# Supplementary Note: Substitutions in a Minibinder to a PRD Domain-Containing Protein

The target is a PRD domain-containing protein from *Leuconostoc mesenteroides*.

Target sequence: MTQLIESALTLIRHDLLPDIDSSNLNYQRLIVHLRFFVDRLLDESHIQKGENSFDNVMSQHLSESLQKRYTSSYQCAQRVINYFEKQTKQKTGVNEQVYLTMHLQRIVDSSI

Starting binder sequence: MKSIRELLIEISKKYGISPEELEKNRDLVDEFADWAKVIVEKYNLDSKDEKKIVKAAVKFLKRFILN

Modelled complex:
Amino acid sequence: MTQLIESALTLIRHDLLPDIDSSNLNYQRLIVHLRFFVDRLLDESHIQKGENSFDNVMSQHLSESLQKRYTSSYQCAQRVINYFEKQTKQKTGVNEQVYLTMHLQRIVDSSI
Amino acid sequence: MKSIRELLIEISKKYGISPEELEKNRDLVDEFADWAKVIVEKYNLDSKDEKKIVKAAVKFLKRFILN
């Protein structure tokens, strides 16, 4: 887990947030979110929590909107997720793409 | 008729997000409201589907705030 989180943070620094470090409160929140994300992947659970047709519609449209509006944060999140999927042999849902993109964008917005 | 932002706040309270958490995360609330509005406009959703999209947005908001 620790190695997955460190590698993800390296990707994020390289692609999106070169100056982020442990002194930033949103950085600590990002680490917590990455740990929850990895925990869900490593659980190997195929139980899809509460997703119905309405949740899928929202998730799909959010993903499309994020890709257009926050392209850099979206691409960074995609690279992190691709890395996690490769290392864990698990697939993630679009909800996790949306969630991570928003966390990254919140940090981007606060770094201005 | 309630705005998307007002509906989002109302539903957020039903999902257990306190008024204090909503105030602390006002920028995020506005971001999710704008997001839901874009979807409503893009697909010309009626009020029933508007509420469903806002409810889905609240699920993401709750997860982000209470994480």

Every structure and every binding outcome described here is computed by a model; none has been measured.

## L28K and K42Y

The first mutant carries two substitutions in helix 2 of the binder: L to K at position 28 and K to Y at position 42. The prediction does not settle on a pose for the starting design, so the partners of L28 and K42 cannot be stated.

Predicted binding is essentially unchanged, and the starting design remains the working design. The mutant has no settled pose either, so the contacts offer no explanation.

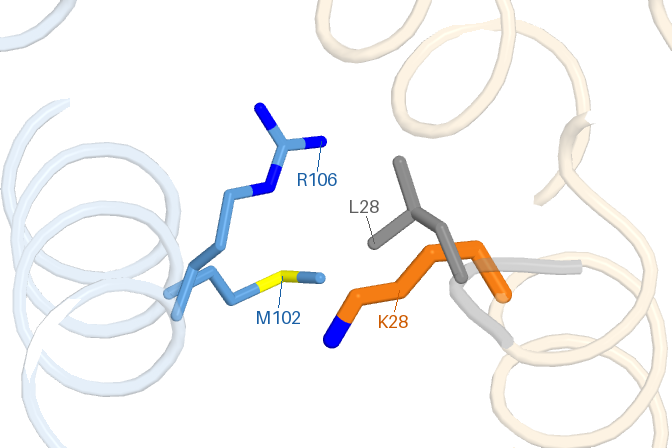
Close-up of L28K, with the old side chain in gray, the new one in orange, and target residues M102 and R106 in blue. Only one of the repeated predictions is pictured each time, with dashes for its possible hydrogen bonds; a bond that most other predictions lack is treated as absent in the text.

## W35D

This mutant changes W to D at position 35, in helix 2. It replaces a large aromatic side chain with a small, acidic one. The contacts of W35 are unknown, again for want of a settled pose.

The mutant comes out ahead in the prediction and becomes the working design. A pose now emerges in which D35 hydrogen-bonds to the target's H61 and lies against H61 and L62. A likely reason is that a compact, polar side chain suits the neighborhood of a histidine better than a bulky indole does.

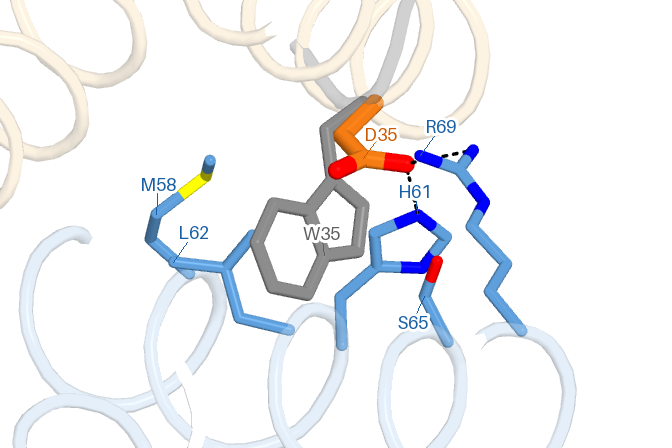
Close-up of W35D, with the old binder laid onto the new pose and target residues M58, H61, L62, S65 and R69 shown.

## I53T

Here I becomes T at position 53, in helix 3. In the working design, I53 rests against F54 and M58 of the target, a greasy pair that matches its own branched hydrocarbon side chain.

Predicted binding is reduced, and I53 is kept. T53 makes only slight contact with the same two residues. The probable cause is the loss of hydrophobic surface, since threonine is smaller and more polar than isoleucine.

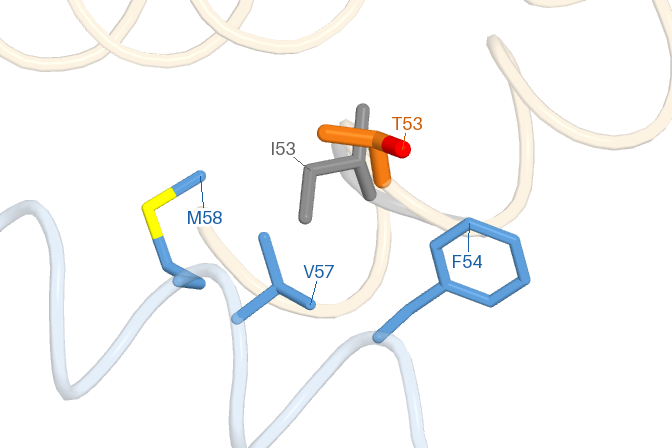
Close-up of I53T beside target residues F54, V57 and M58.

## I53K and F64E

Two helix 3 positions change together: I to K at position 53 and F to E at position 64. I53 covers the target's F54 and M58, while F64 sits against M102, H103 and R106.

Predicted binding is greatly reduced, and neither substitution is carried forward. The mutant has no settled pose, so its new contacts cannot be read. Both substitutions put a charge where a hydrophobic side chain had been, which plausibly disfavors the interface, but the pair does not show how much each contributes.

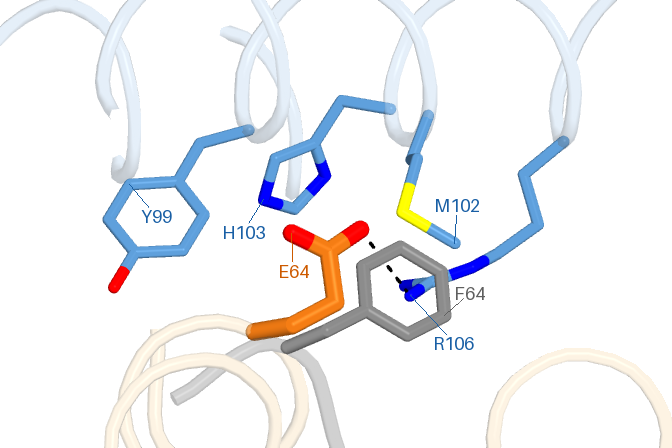
Close-up of F64E, with target residues Y99, M102, H103 and R106 shown.

## F64T

Position 64 is now changed alone, from F to T. The aromatic ring of F64 contacts the target's M102, H103 and R106.

Predicted binding is about the same, and the working design keeps F64. T64 still touches M102, and its backbone hydrogen-bonds to R106. Elsewhere, the binder's F60 gains contact with the target's Y99, while R63 loses a backbone hydrogen bond to that residue. These small exchanges may offset the loss of the ring.

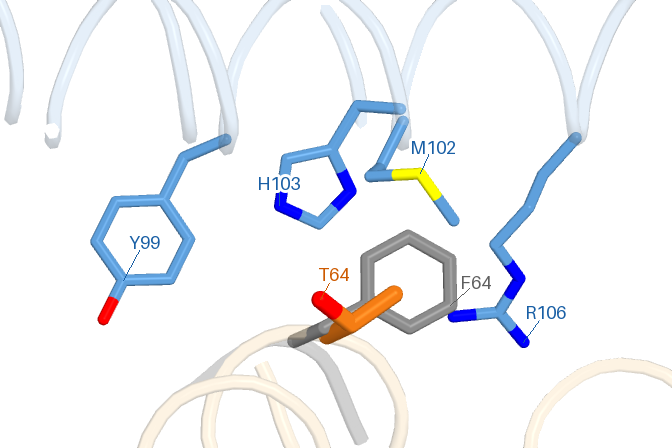
Close-up of F64T beside target residues Y99, M102, H103 and R106.

## I65N

This substitution takes I to N at position 65, near the end of helix 3. I65 only grazes the target's R106.

The mutant falls behind in the prediction, so I65 stays. N65 grazes R106 just as its predecessor does, and the contacts therefore do not explain the drop.

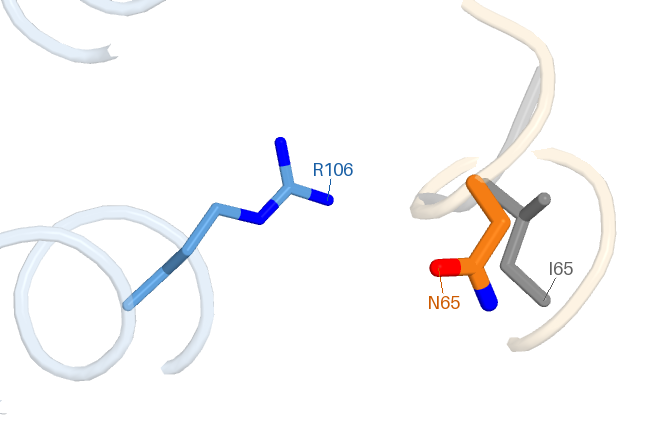
Close-up of I65N, with target residue R106 shown.

## I39L

I becomes L at position 39, in helix 2. I39 lies against V57, M58 and H61 of the target.

The prediction barely separates the two designs, and I39 is retained. L39 reaches the same three residues. The two side chains are equally greasy and similar in size, which probably accounts for the tie.

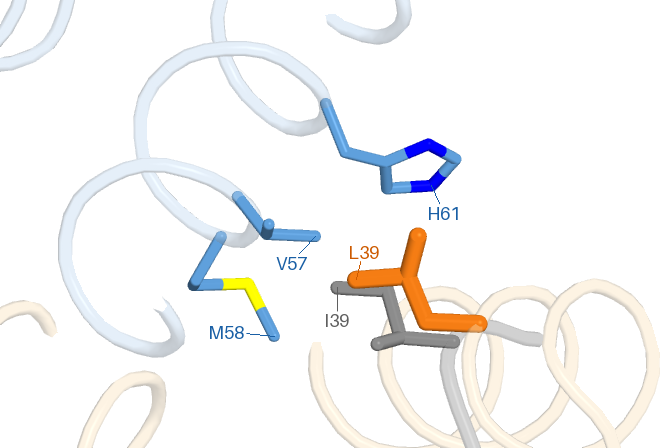
Close-up of I39L beside target residues V57, M58 and H61.

## D35E

Position 35 is revisited, with D changed to E. This keeps the acid but lengthens the side chain. D35 hydrogen-bonds to the target's H61 and also contacts L62.

Predicted binding is unchanged to any meaningful degree, and D35 remains. E35 turns to S65, hydrogen-bonding to it and touching L62. The binder's E31 also gains a hydrogen bond to S65, and F60 gains contact with Y99. In exchange, V38 loses H61, L45 loses F54, and R63 loses its backbone hydrogen bond to Y99. The longer acid seems to find a different polar partner, with gains and losses roughly balancing.

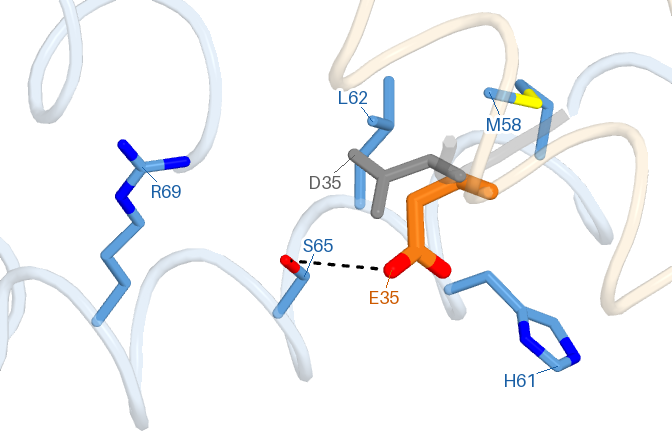
Close-up of D35E, with target residues M58, H61, L62, S65 and R69 shown.

## V38T and A57T

Two substitutions to T are made together, V to T at position 38 in helix 2 and A to T at position 57 in helix 3. V38 contacts the target's H61, and A57 contacts M58.

Predicted binding is reduced, and both original residues stay. T38 and T57 keep their partners, but the binder's L28 and F32 lose contact with M102, and A56 loses M58. Added polarity within a mostly hydrophobic surface may be to blame, though the pair leaves open which substitution matters.

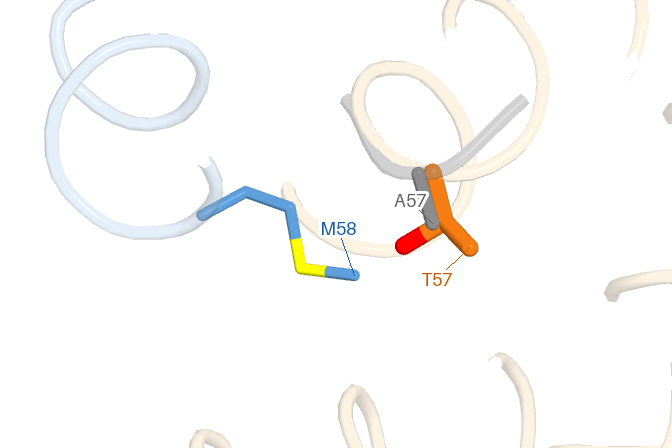
Close-up of A57T beside target residue M58.

## D49E and F60I

Both changes are in helix 3: D to E at position 49 and F to I at position 60. D49 touches the target's F54. F60 spreads across M58, S59, L62, N95 and V98.

This mutant is predicted to bind better, and both substitutions enter the working design. E49 still touches F54, while the smaller I60 keeps only L62. D35 loses its contact with L62, and R63 its backbone hydrogen bond to Y99. With contacts mostly lost, the contact pattern does not explain the gain, nor can it be assigned to either substitution.

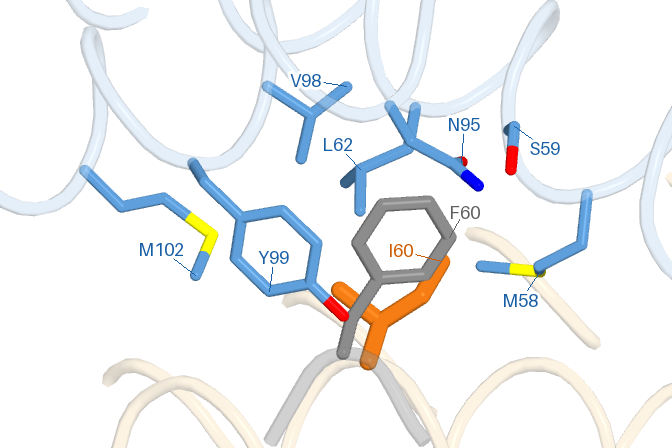
Close-up of F60I, with target residues M58, S59, L62, N95, V98, Y99 and M102 shown.

## E49W

The newly placed E49 is changed to W. E49 lies against the target's F54.

The mutant comes out far behind in the prediction, and E49 is kept. No settled pose remains for W49. Tryptophan is much larger than glutamate and lacks its charge, so crowding beside F54 is one possible reason.

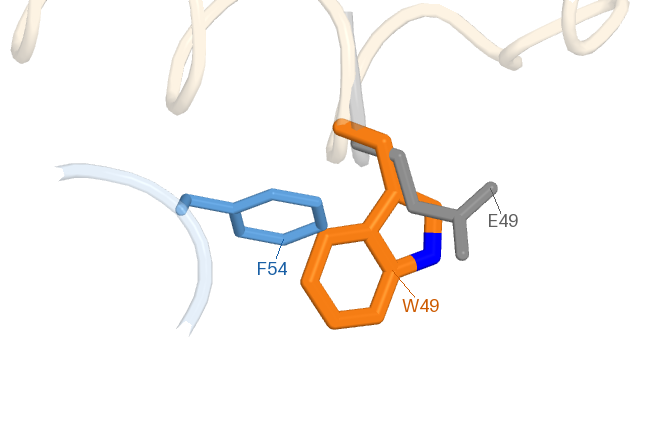
Close-up of E49W beside target residue F54.

## A56V and F64Q

In helix 3, A becomes V at position 56 and F becomes Q at position 64. A56 fits against the target's D55 and M58, and F64 against M102, H103 and R106.

Predicted binding drops sharply, and neither substitution is adopted. The pose is no longer settled. Extra bulk at 56 or the loss of a hydrophobic ring at 64 could contribute, but the two are not separated, and F64T alone was tolerated in an earlier working design.

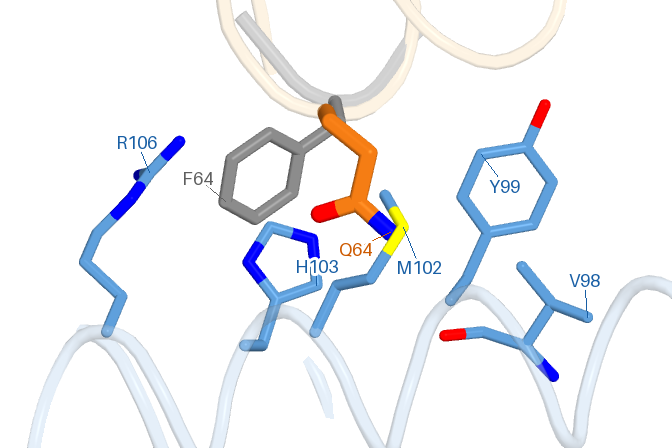
Close-up of F64Q, with the mutant laid onto the earlier design's pose and target residues V98, Y99, M102, H103 and R106 shown.

## A57W and R63F

Two more helix 3 positions change: A to W at position 57 and R to F at position 63. A57 touches the target's M58. R63 forms a salt bridge with E96 and lies against Y99, although it also sits near the like-charged R40.

The prediction puts this mutant far behind, and A57 and R63 both stay. Again there is no settled pose. The large indole at 57 and the lost positive charge at 63 are both plausible causes, and the pair cannot tell them apart.

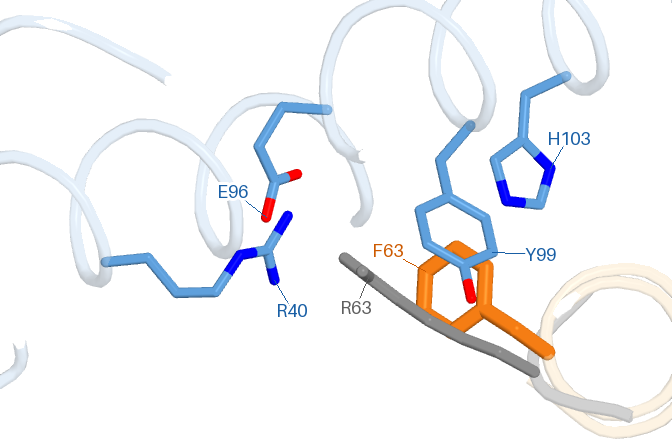
Close-up of R63F, with the mutant laid onto the earlier design's pose and target residues R40, E96, Y99 and H103 shown.

## F32W and D35T

In helix 2, F becomes W at position 32 and D becomes T at position 35. F32 contacts L62 and M102 of the target. D35 now hydrogen-bonds to H61 and S65 and forms a salt bridge with R69.

Predicted binding is much the same, so the working design keeps F32 and D35. W32 retains its partners and adds M58. T35 loses the salt bridge and hydrogen bonds but touches M58, H61 and L62. Nearby, E31 gains a hydrogen bond to S65, Y43 reaches H61, and I60 reaches M58, while V38 loses H61. New contacts may compensate for the missing charge.

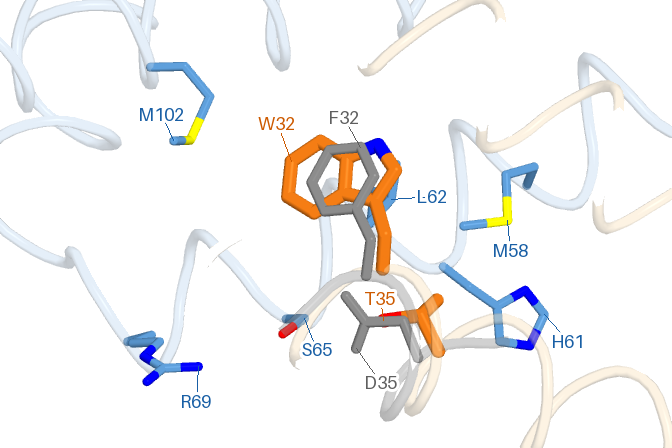
Close-up of F32W and D35T beside target residues M58, H61, L62, S65, R69 and M102.

## L45Y

L changes to Y at position 45, in the loop between helices 2 and 3. L45 touches the target's F54.

Predicted binding is improved, and Y45 joins the working design. It contacts the same residue, F54. An aromatic ring facing another aromatic residue may be a better match than leucine's aliphatic chain.

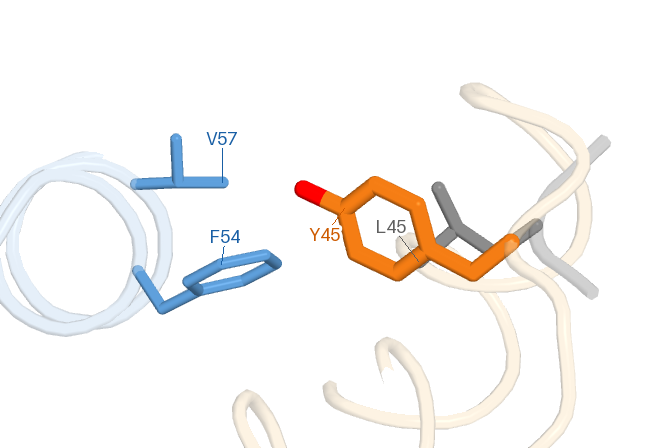
Close-up of L45Y, with target residues F54 and V57 shown.

## D27K and Y43R

Two helix 2 positions change: D to K at position 27 and Y to R at position 43. D27 has no steady target contact, and Y43 only brushes V57.

The mutant comes out ahead in the prediction, and both substitutions are carried forward. K27 lightly touches Y70 and D109, while R43 lies more firmly against V57. Replacing an acid with a base near D109 may help through opposite charge, but the two substitutions are not tested apart.

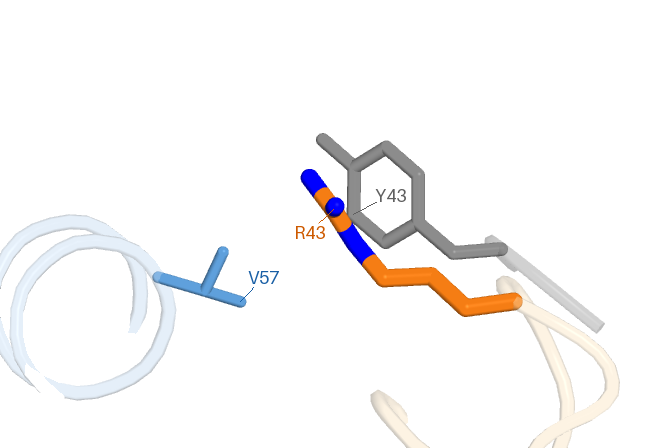
Close-up of Y43R beside target residue V57.

## The final design

The last mutant is the overall best, and its predicted binding is far better than that of the starting design. It carries W35D, D49E, F60I, L45Y, D27K and Y43R, and its predicted pose is confident.

Final binder sequence: MKSIRELLIEISKKYGISPEELEKNRKLVDEFADDAKVIVEKRNYDSKEEKKIVKAAVKILKRFILN

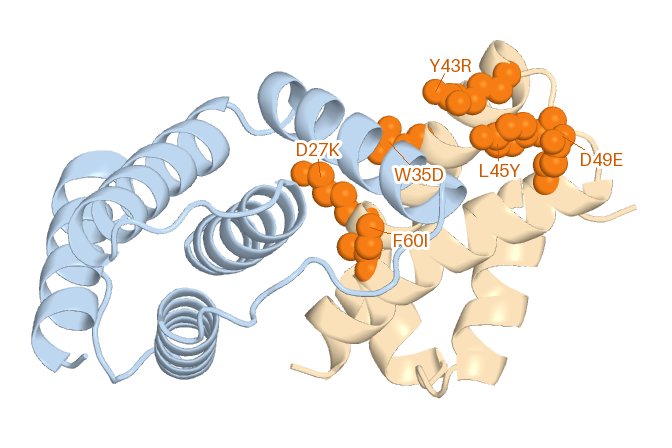
The whole final complex, with the target in pale blue, the binder in pale orange, and side chains that differ from the start as orange spheres.

## What this target favors in a binder

The predictions favor a hydrophobic core on helices 2 and 3. I53 meets F54, V57 and M58 of the target, and should stay greasy: T alone is predicted to weaken binding. Position 39 accepts I or L against V57, M58 and H61. F32 and F64 cover M102, and T at 64 is tolerated, while E and Q there appear only in pairs that do badly.

Small residues suit positions 56 and 57, beside M58. Larger or more polar replacements there coincide with losses, though always alongside a second substitution. At position 60, I is preferred to F only as part of a pair.

Around F54, Y at position 45 is favored over L, whereas W at 49 is strongly disfavored. Near H61, S65 and R69, position 35 favors D over W. E does about as well, as does T when paired with F32W, so a compact or polar side chain seems to matter more than one exact charge.

At the rim, charges find partners: E31 with R69, K59 with D55, and R63 with E96. K27 and R43 are favored together. I65 is best left alone, for reasons the contacts do not reveal. The main things to avoid are polar or charged side chains in the greasy core and large rings where the helices sit close to the target.